Target, adenosine 5'-monophosphoramidase HNT1 from Candida albicans: MASHASCIFCKIIKGEIPSFKLIETAKTYSFLDIQPIAEAHVLIIPKHHGAKLHNIPDDYLSDILPVVKKLTKVLKLDENNTPEGEGYNVLQNNGRIAHQVVDHVHFHLIPKKDEATGLGVGWPAEATDFDKLGKLHEKLKEELAKVDNEKL

Starting minibinder, 65 residues: MTRKQMESFAELLEMLAKRSPKTAKEYAKYMLKKYAKSLEDDDDDDELDREFVRMLREFLARLDQ

Backbone model:
Amino acid sequence: MASHASCIFCKIIKGEIPSFKLIETAKTYSFLDIQPIAEAHVLIIPKHHGAKLHNIPDDYLSDILPVVKKLTKVLKLDENNTPEGEGYNVLQNNGRIAHQVVDHVHFHLIPKKDEATGLGVGWPAEATDFDKLGKLHEKLKEELAKVDNEKL
Amino acid sequence: MTRKQMESFAELLEMLAKRSPKTAKEYAKYMLKKYAKSLEDDDDDDELDREFVRMLREFLARLDQ
Repeated sequence: MASHASCIFCKIIKGEIPSFKLIETAKTYSFLDIQPIAEAHVLIIPKHHGAKLHNIPDDYLSDILPVVKKLTKVLKLDENNTPEGEGYNVLQNNGRIAHQVVDHVHFHLIPKKDEATGLGVGWPAEATDFDKLGKLHEKLKEELAKVDNEKL
Repeated sequence: MTRKQMESFAELLEMLAKRSPKTAKEYAKYMLKKYAKSLEDDDDDDELDREFVRMLREFLARLDQ
């Protein structure tokens, strides 16, 4: 299990720094955020150290979302089955401009109890240029073919 | 408490103080309350716990300057 001596989250996983621990598996560690943006803001992290999502082995990534789902039950976030009312966000940021502060992959589970609390998200959508979108789509299909042909 | 745990928590507090002095102060106060009460209930051990409490008090005093 990869670990870095200077990483705050690795120290939390090892018990060197205390945390408000919740669910722990062989591959995943979860705990309360001490700077929450909503009551019961949870962090869920792989035990394998890696700065960005693409640096984490797939088997560690596949263990994350089942833990997040179980935490929604613990927090009673699974009780609203309508589009209206209470919800939650699951967020993972990669890089400083995407608001990543700690260089260890972490997923946020953030309750959204009403429009005034929780994560404030701007959605500054631009007008669609469908010719540009179509050209982008063709380019990305070519790139997908290259990735699919990599046996490694 | 071990010396590594005390040193790692001190490092965490210094990092938090740069980003959010309020959070650093409140977390130090929380740990101080927890460990100071434990020391009053158990008179005869844990030199590291006493050192930790002193560290927390000094940290809080620095933030108040």

All structures and changes in binding described here were predicted by computation, and none was measured.

## Design 1

The starting minibinder, the first parent, received p.Ser8Ala/p.Lys18Gly/p.Leu60Val. Ser8, in helix 1, lay against target Glu16 and Ile17, whereas Lys18 (helix 1) and Leu60 (helix 3) had no consistent target contact. The design ranked slightly lower and was dropped. Ala8 kept both contacts, but binder Met15 left target Ile8, and binder Tyr27 lost its hydrogen bond to the backbone of target Pro18. Glycine may have loosened helix 1, although its effect was not isolated.

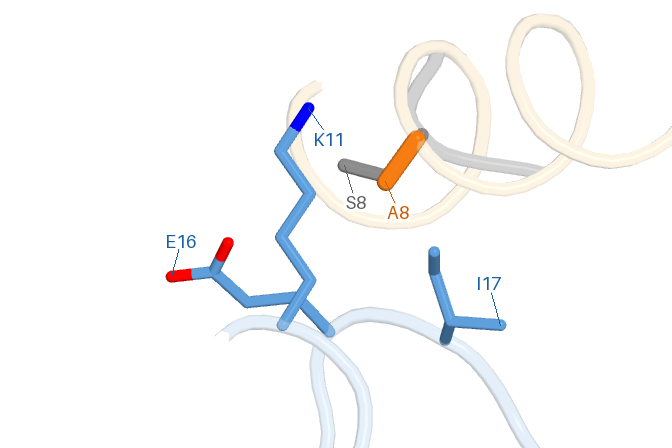
Binder p.Ser8Ala, with the old side chain in gray, the new one in orange, and target Lys11, Glu16 and Ile17 in blue. These views use one predicted model apiece and draw its polar contacts as dashes; the text goes by what most predictions agree on, which may be fewer bonds.

## Design 2

In helix 1, p.Lys4Ile/p.Ser8Asp replaced the lysine that formed a salt bridge with target Glu16 and the serine that touched target Glu16 and Ile17. The modelled interaction became much weaker, and the parent was kept. The binder could no longer be placed reliably. An aspartate beside target Glu16 could have been repelled, particularly without the neighbouring lysine's positive charge.

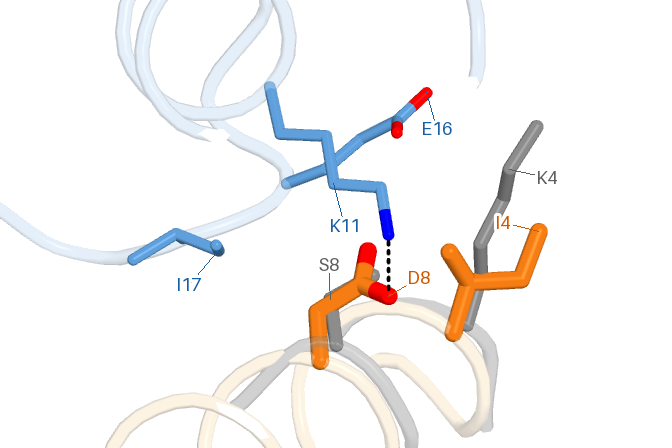
Binder p.Lys4Ile/p.Ser8Asp with target Lys11, Glu16 and Ile17.

## Design 3

The single substitution p.Thr23Glu altered a helix 2 residue that rested on target Gln35. This design was predicted to bind far worse and was discarded. No dependable binding geometry emerged, suggesting that the site accommodated a longer, charged side chain poorly.

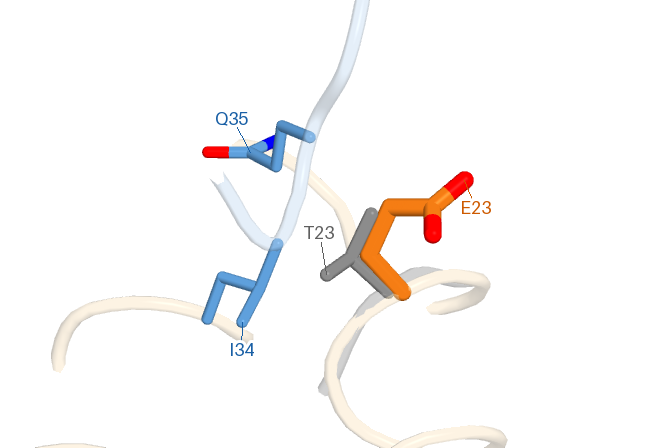
Binder p.Thr23Glu with target Ile34 and Gln35.

## Design 4

Helix 1 received p.Ser8Glu/p.Met15Val/p.Arg19Leu. In the parent, Ser8 touched target Glu16 and Ile17, Met15 met target Ile8, and Arg19 hydrogen-bonded to target Gln35 while contacting target Val101. The design ranked lower and was not retained. Its position on the target was uncertain. Repulsion from target Glu16, the shorter reach of valine and the removal of arginine's hydrogen bond were all plausible contributors.

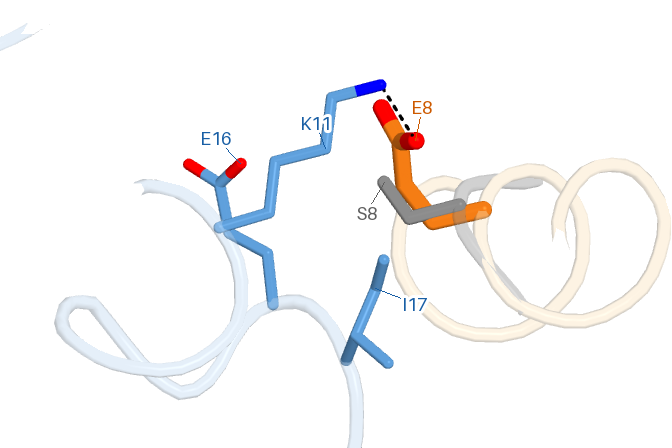
Binder p.Ser8Glu with target Lys11, Glu16 and Ile17.

## Design 5

The pair p.Lys4Asn/p.Tyr27Phe changed the salt-bridge partner of target Glu16 and a helix 2 tyrosine, which touched target Phe20 and Ile34 and hydrogen-bonded to the target Pro18 backbone. Predicted binding was essentially unchanged, so the parent stayed. Asn4 hydrogen-bonded to target Glu16, and Phe27 retained only target Ile34. Binder Thr23 took over from Leu16 in touching target Ile34, and binder Met31 reached target Pro18. These gains and losses may have balanced.

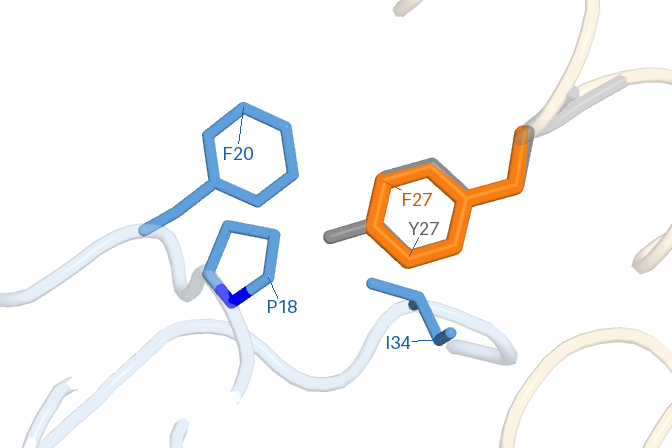
Binder p.Tyr27Phe with target Pro18, Phe20 and Ile34.

## Design 6

This design carried p.Lys4Ile/p.Leu12Phe/p.Asp46Ser. Lys4 had paired with target Glu16, Leu12 in helix 1 had touched only target Ile17, and the loop residue Asp46 had lacked a steady target partner. The modelled interface improved, and the design became the parent. Phe12 spanned target Ile8, Ile17 and Ile34, while Ile4 stayed against target Glu16 without a salt bridge. Binder Met31 gained target Pro18, although binder Ser8 lost target Ile17 and binder Leu16 lost target Ile34. A broad ring covering hydrophobic side chains offered a likely explanation, but no substitution was tested alone.

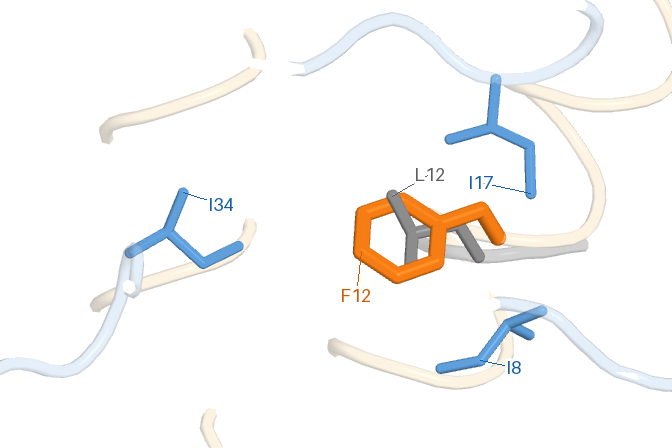
Binder p.Leu12Phe with target Ile8, Ile17 and Ile34.

## Design 7

With p.Ile4Lys/p.Arg57Leu/p.Arg62Lys, the isoleucine lying against target Glu16 reverted to lysine, and two helix 3 arginines without regular target contacts were replaced. The result was predicted to bind worse than design 6, which remained the parent. The salt bridge returned, but binder Gln5 no longer rested on target Glu16, nor binder Met31 on target Pro18. The charge pair apparently added too little to offset these losses or any indirect cost in helix 3.

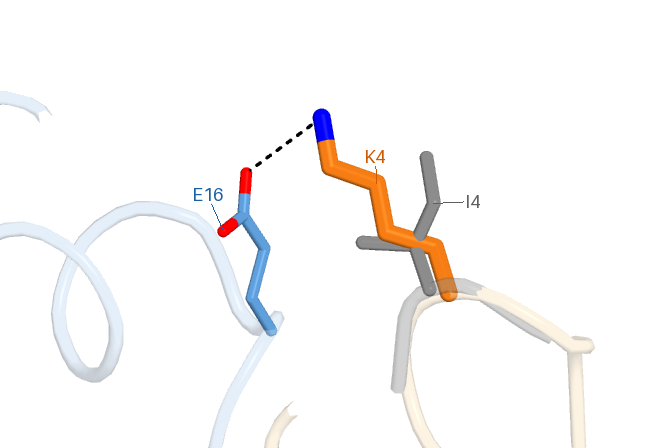
Binder p.Ile4Lys with target Glu16.

## Design 8

The substitutions were p.Gln5Pro/p.Tyr27Phe/p.Lys34Glu. Gln5, in helix 1, hydrogen-bonded to the target Gly15 backbone and touched target Glu16. Tyr27 engaged target Pro18, Phe20 and Ile34, while Lys34 in helix 2 made no lasting target contact. The modelled interface deteriorated sharply, and the design was set aside. The complex was too uncertain for contacts to be assigned. Proline was a reasonable suspect, because it disrupts helices and cannot donate glutamine's hydrogen bond.

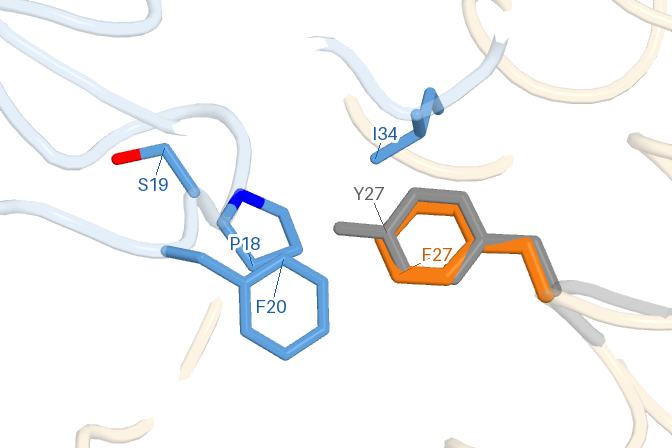
Binder p.Tyr27Phe with target Pro18, Ser19, Phe20 and Ile34.

## Design 9

Here p.Tyr27Phe was made alone, removing the hydroxyl that bonded to the target Pro18 backbone from a ring that touched target Phe20 and Ile34. The modelled interaction grew slightly stronger, making this the new parent. Phe27 preserved both ring contacts. The hydrogen bond may not have repaid the cost of stripping water from the hydroxyl. The result also pointed to the other two substitutions as the source of the decline in design 8.

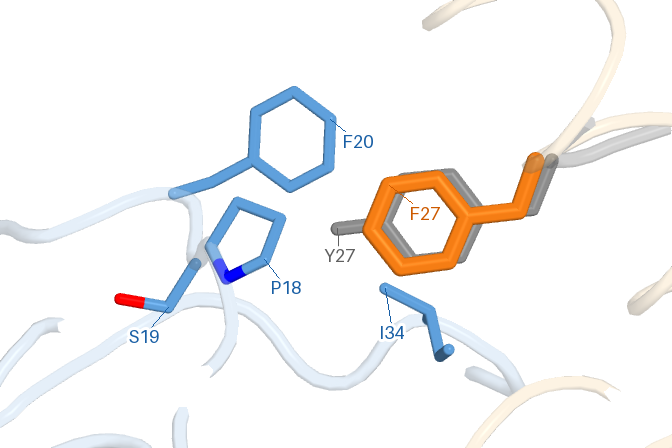
Binder p.Tyr27Phe beside target Pro18, Ser19, Phe20 and Ile34.

## Design 10

In helix 1, p.Phe9Leu replaced the ring resting on target Pro18. The design ranked about level with the parent and was not adopted. Leu9 still met target Pro18, and seemed an adequate hydrophobic replacement. Binder Ser8 gained a hydrogen bond to target Glu16, and binder Arg19 touched target Val101. Conversely, the parent's hydrogen bond from binder Ser20 to target Gln35 disappeared, as did the contact of binder Phe27 with target Phe20.

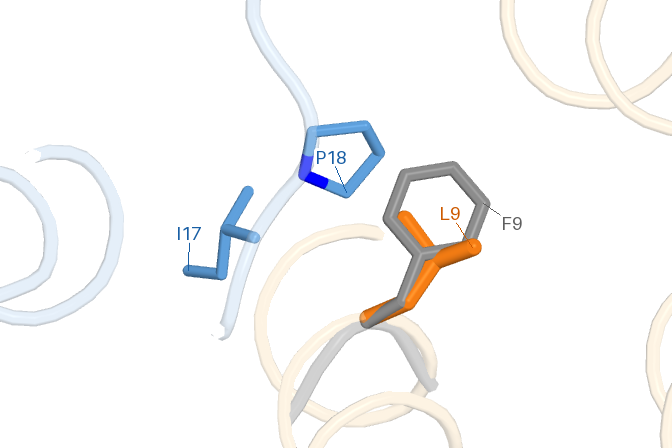
Binder p.Phe9Leu with target Ile17 and Pro18.

## Design 11

Three interface residues changed in p.Gln5Lys/p.Ser8Glu/p.Phe27Val. Gln5 had engaged target Gly15 and Glu16, Ser8 had touched target Glu16, and Phe27 had covered target Phe20 and Ile34. The design ranked far lower, leaving the parent in place. No trustworthy arrangement of the complex was obtained. As in designs 2 and 4, an acid at binder position 8 may have repelled target Glu16, although the loss of the glutamine or the ring could have mattered as much.

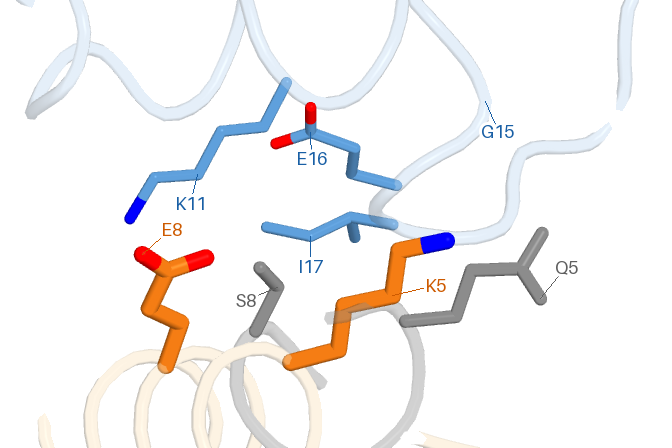
Binder p.Gln5Lys/p.Ser8Glu with target Lys11, Gly15, Glu16 and Ile17.

## Design 12

The substitutions p.Met6Ile/p.Leu63Met affected helices 1 and 3, respectively, at positions with no persistent target contact. The design was predicted to bind better and succeeded design 9 as the parent. Neither new residue engaged the target, so the contacts did not explain the gain. An effect on the binder's own packing was possible.

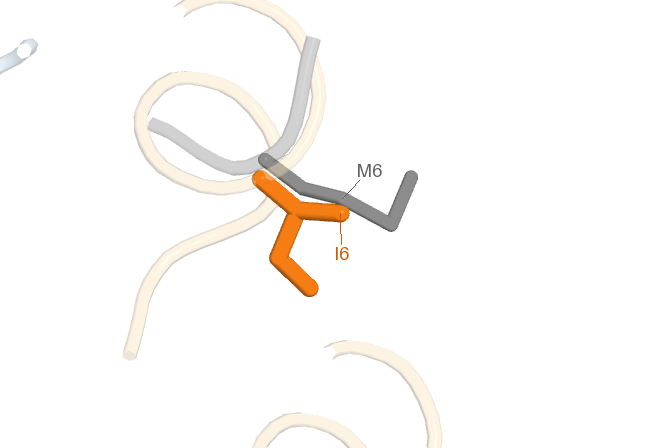
Binder p.Met6Ile, with no target residue near enough to be drawn.

## Design 13

The new parent received p.Ile4Lys/p.Thr23Leu/p.Tyr30Trp. Ile4 touched target Glu16, and in helix 2, Thr23 lay against target Ile34 and Gln35 and Tyr30 against target Phe20. A much weaker modelled interaction resulted, and the substitutions were not kept. The binder's placement was unresolved. Larger side chains at positions 23 and 30 may have crowded the target, consistent with the effect of lengthening residue 23 in design 3.

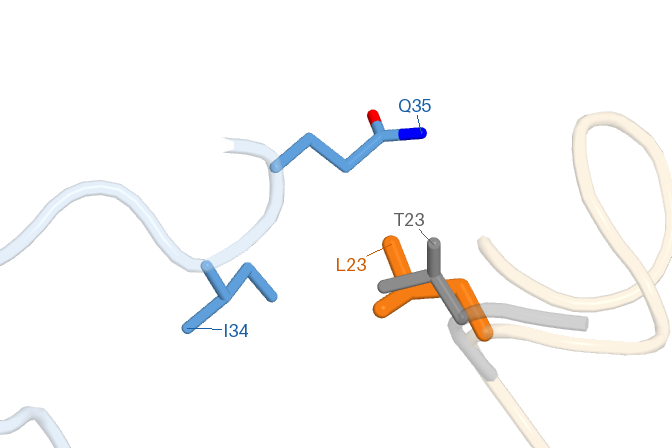
Binder p.Thr23Leu with target Ile34 and Gln35.

## Design 14

The set p.Lys29Arg/p.Asp49Phe/p.Arg50Lys changed one residue in helix 2 and two in helix 3, none in sustained contact with the target. Predicted binding stayed about the same, and the parent was retained. The replacements likewise formed no steady target contacts, which probably accounted for the neutral result.

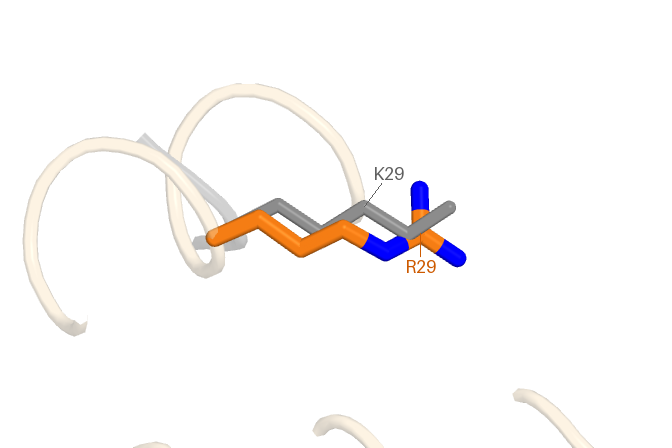
Binder p.Lys29Arg, with no target residue close enough to be shown.

## Design 15

The substitution p.Phe9Ile put a β-branched side chain in place of the ring touching target Pro18. The modelled interface deteriorated, and the change was not carried forward. Ile9 kept that contact, but binder Phe27 lost both target Phe20 and Ile34, and binder Ser20 lost its hydrogen bond to target Gln35. Binder Leu16 gained target Ile34, and binder Arg19 gained target Val101 and a hydrogen bond to target Gln35. Since leucine had been tolerated, branching close to the backbone may have shifted the helices and drawn Phe27 away.

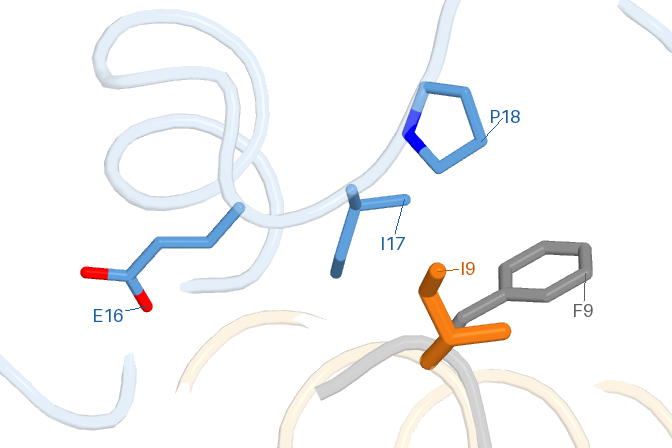
Binder p.Phe9Ile with target Glu16, Ile17 and Pro18.

## Final design and target preferences

Design 12 was the best overall. It carried p.Lys4Ile/p.Met6Ile/p.Leu12Phe/p.Tyr27Phe/p.Asp46Ser/p.Leu63Met and ranked far higher than the starting minibinder, with an interface predicted at moderate confidence.

Final sequence: MTRIQIESFAEFLEMLAKRSPKTAKEFAKYMLKKYAKSLEDDDDDSELDREFVRMLREFLARMDQ

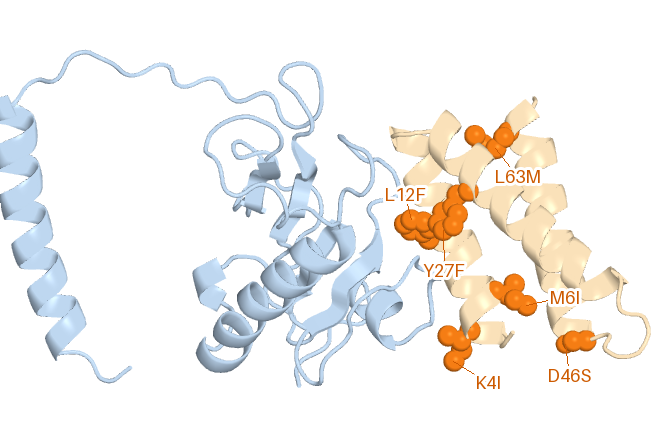
The final complex, with the target in pale blue, the binder in pale orange and side chains that differ from the start as orange spheres.

The predictions favored a largely hydrophobic face on binder helices 1 and 2. Phenylalanine at position 12 covered target Ile8, Ile17 and Ile34, although its benefit was never isolated. Position 27 suited an aromatic ring against target Phe20 and Ile34, with no need for a hydroxyl, and position 9 accepted phenylalanine or leucine on target Pro18. Binder Met15, Tyr30 and Met31 extended this face onto target Ile8, Phe20 and Pro18, respectively.

Around it, the favored design kept hydrogen bonds from binder Gln5 to the target Gly15 backbone and from binder Ser20 to target Gln35, plus a salt bridge from binder Glu11 to target Lys11. Position 4 did not require a positive charge, and small residues were preferred at positions 8 and 23. The predictions argued most directly against glutamate at binder position 23 and isoleucine at position 9. With less certainty, because these came in combinations, they also disfavored acids at position 8, proline or lysine at 5, leucine at 23, valine at 27 and tryptophan at 30.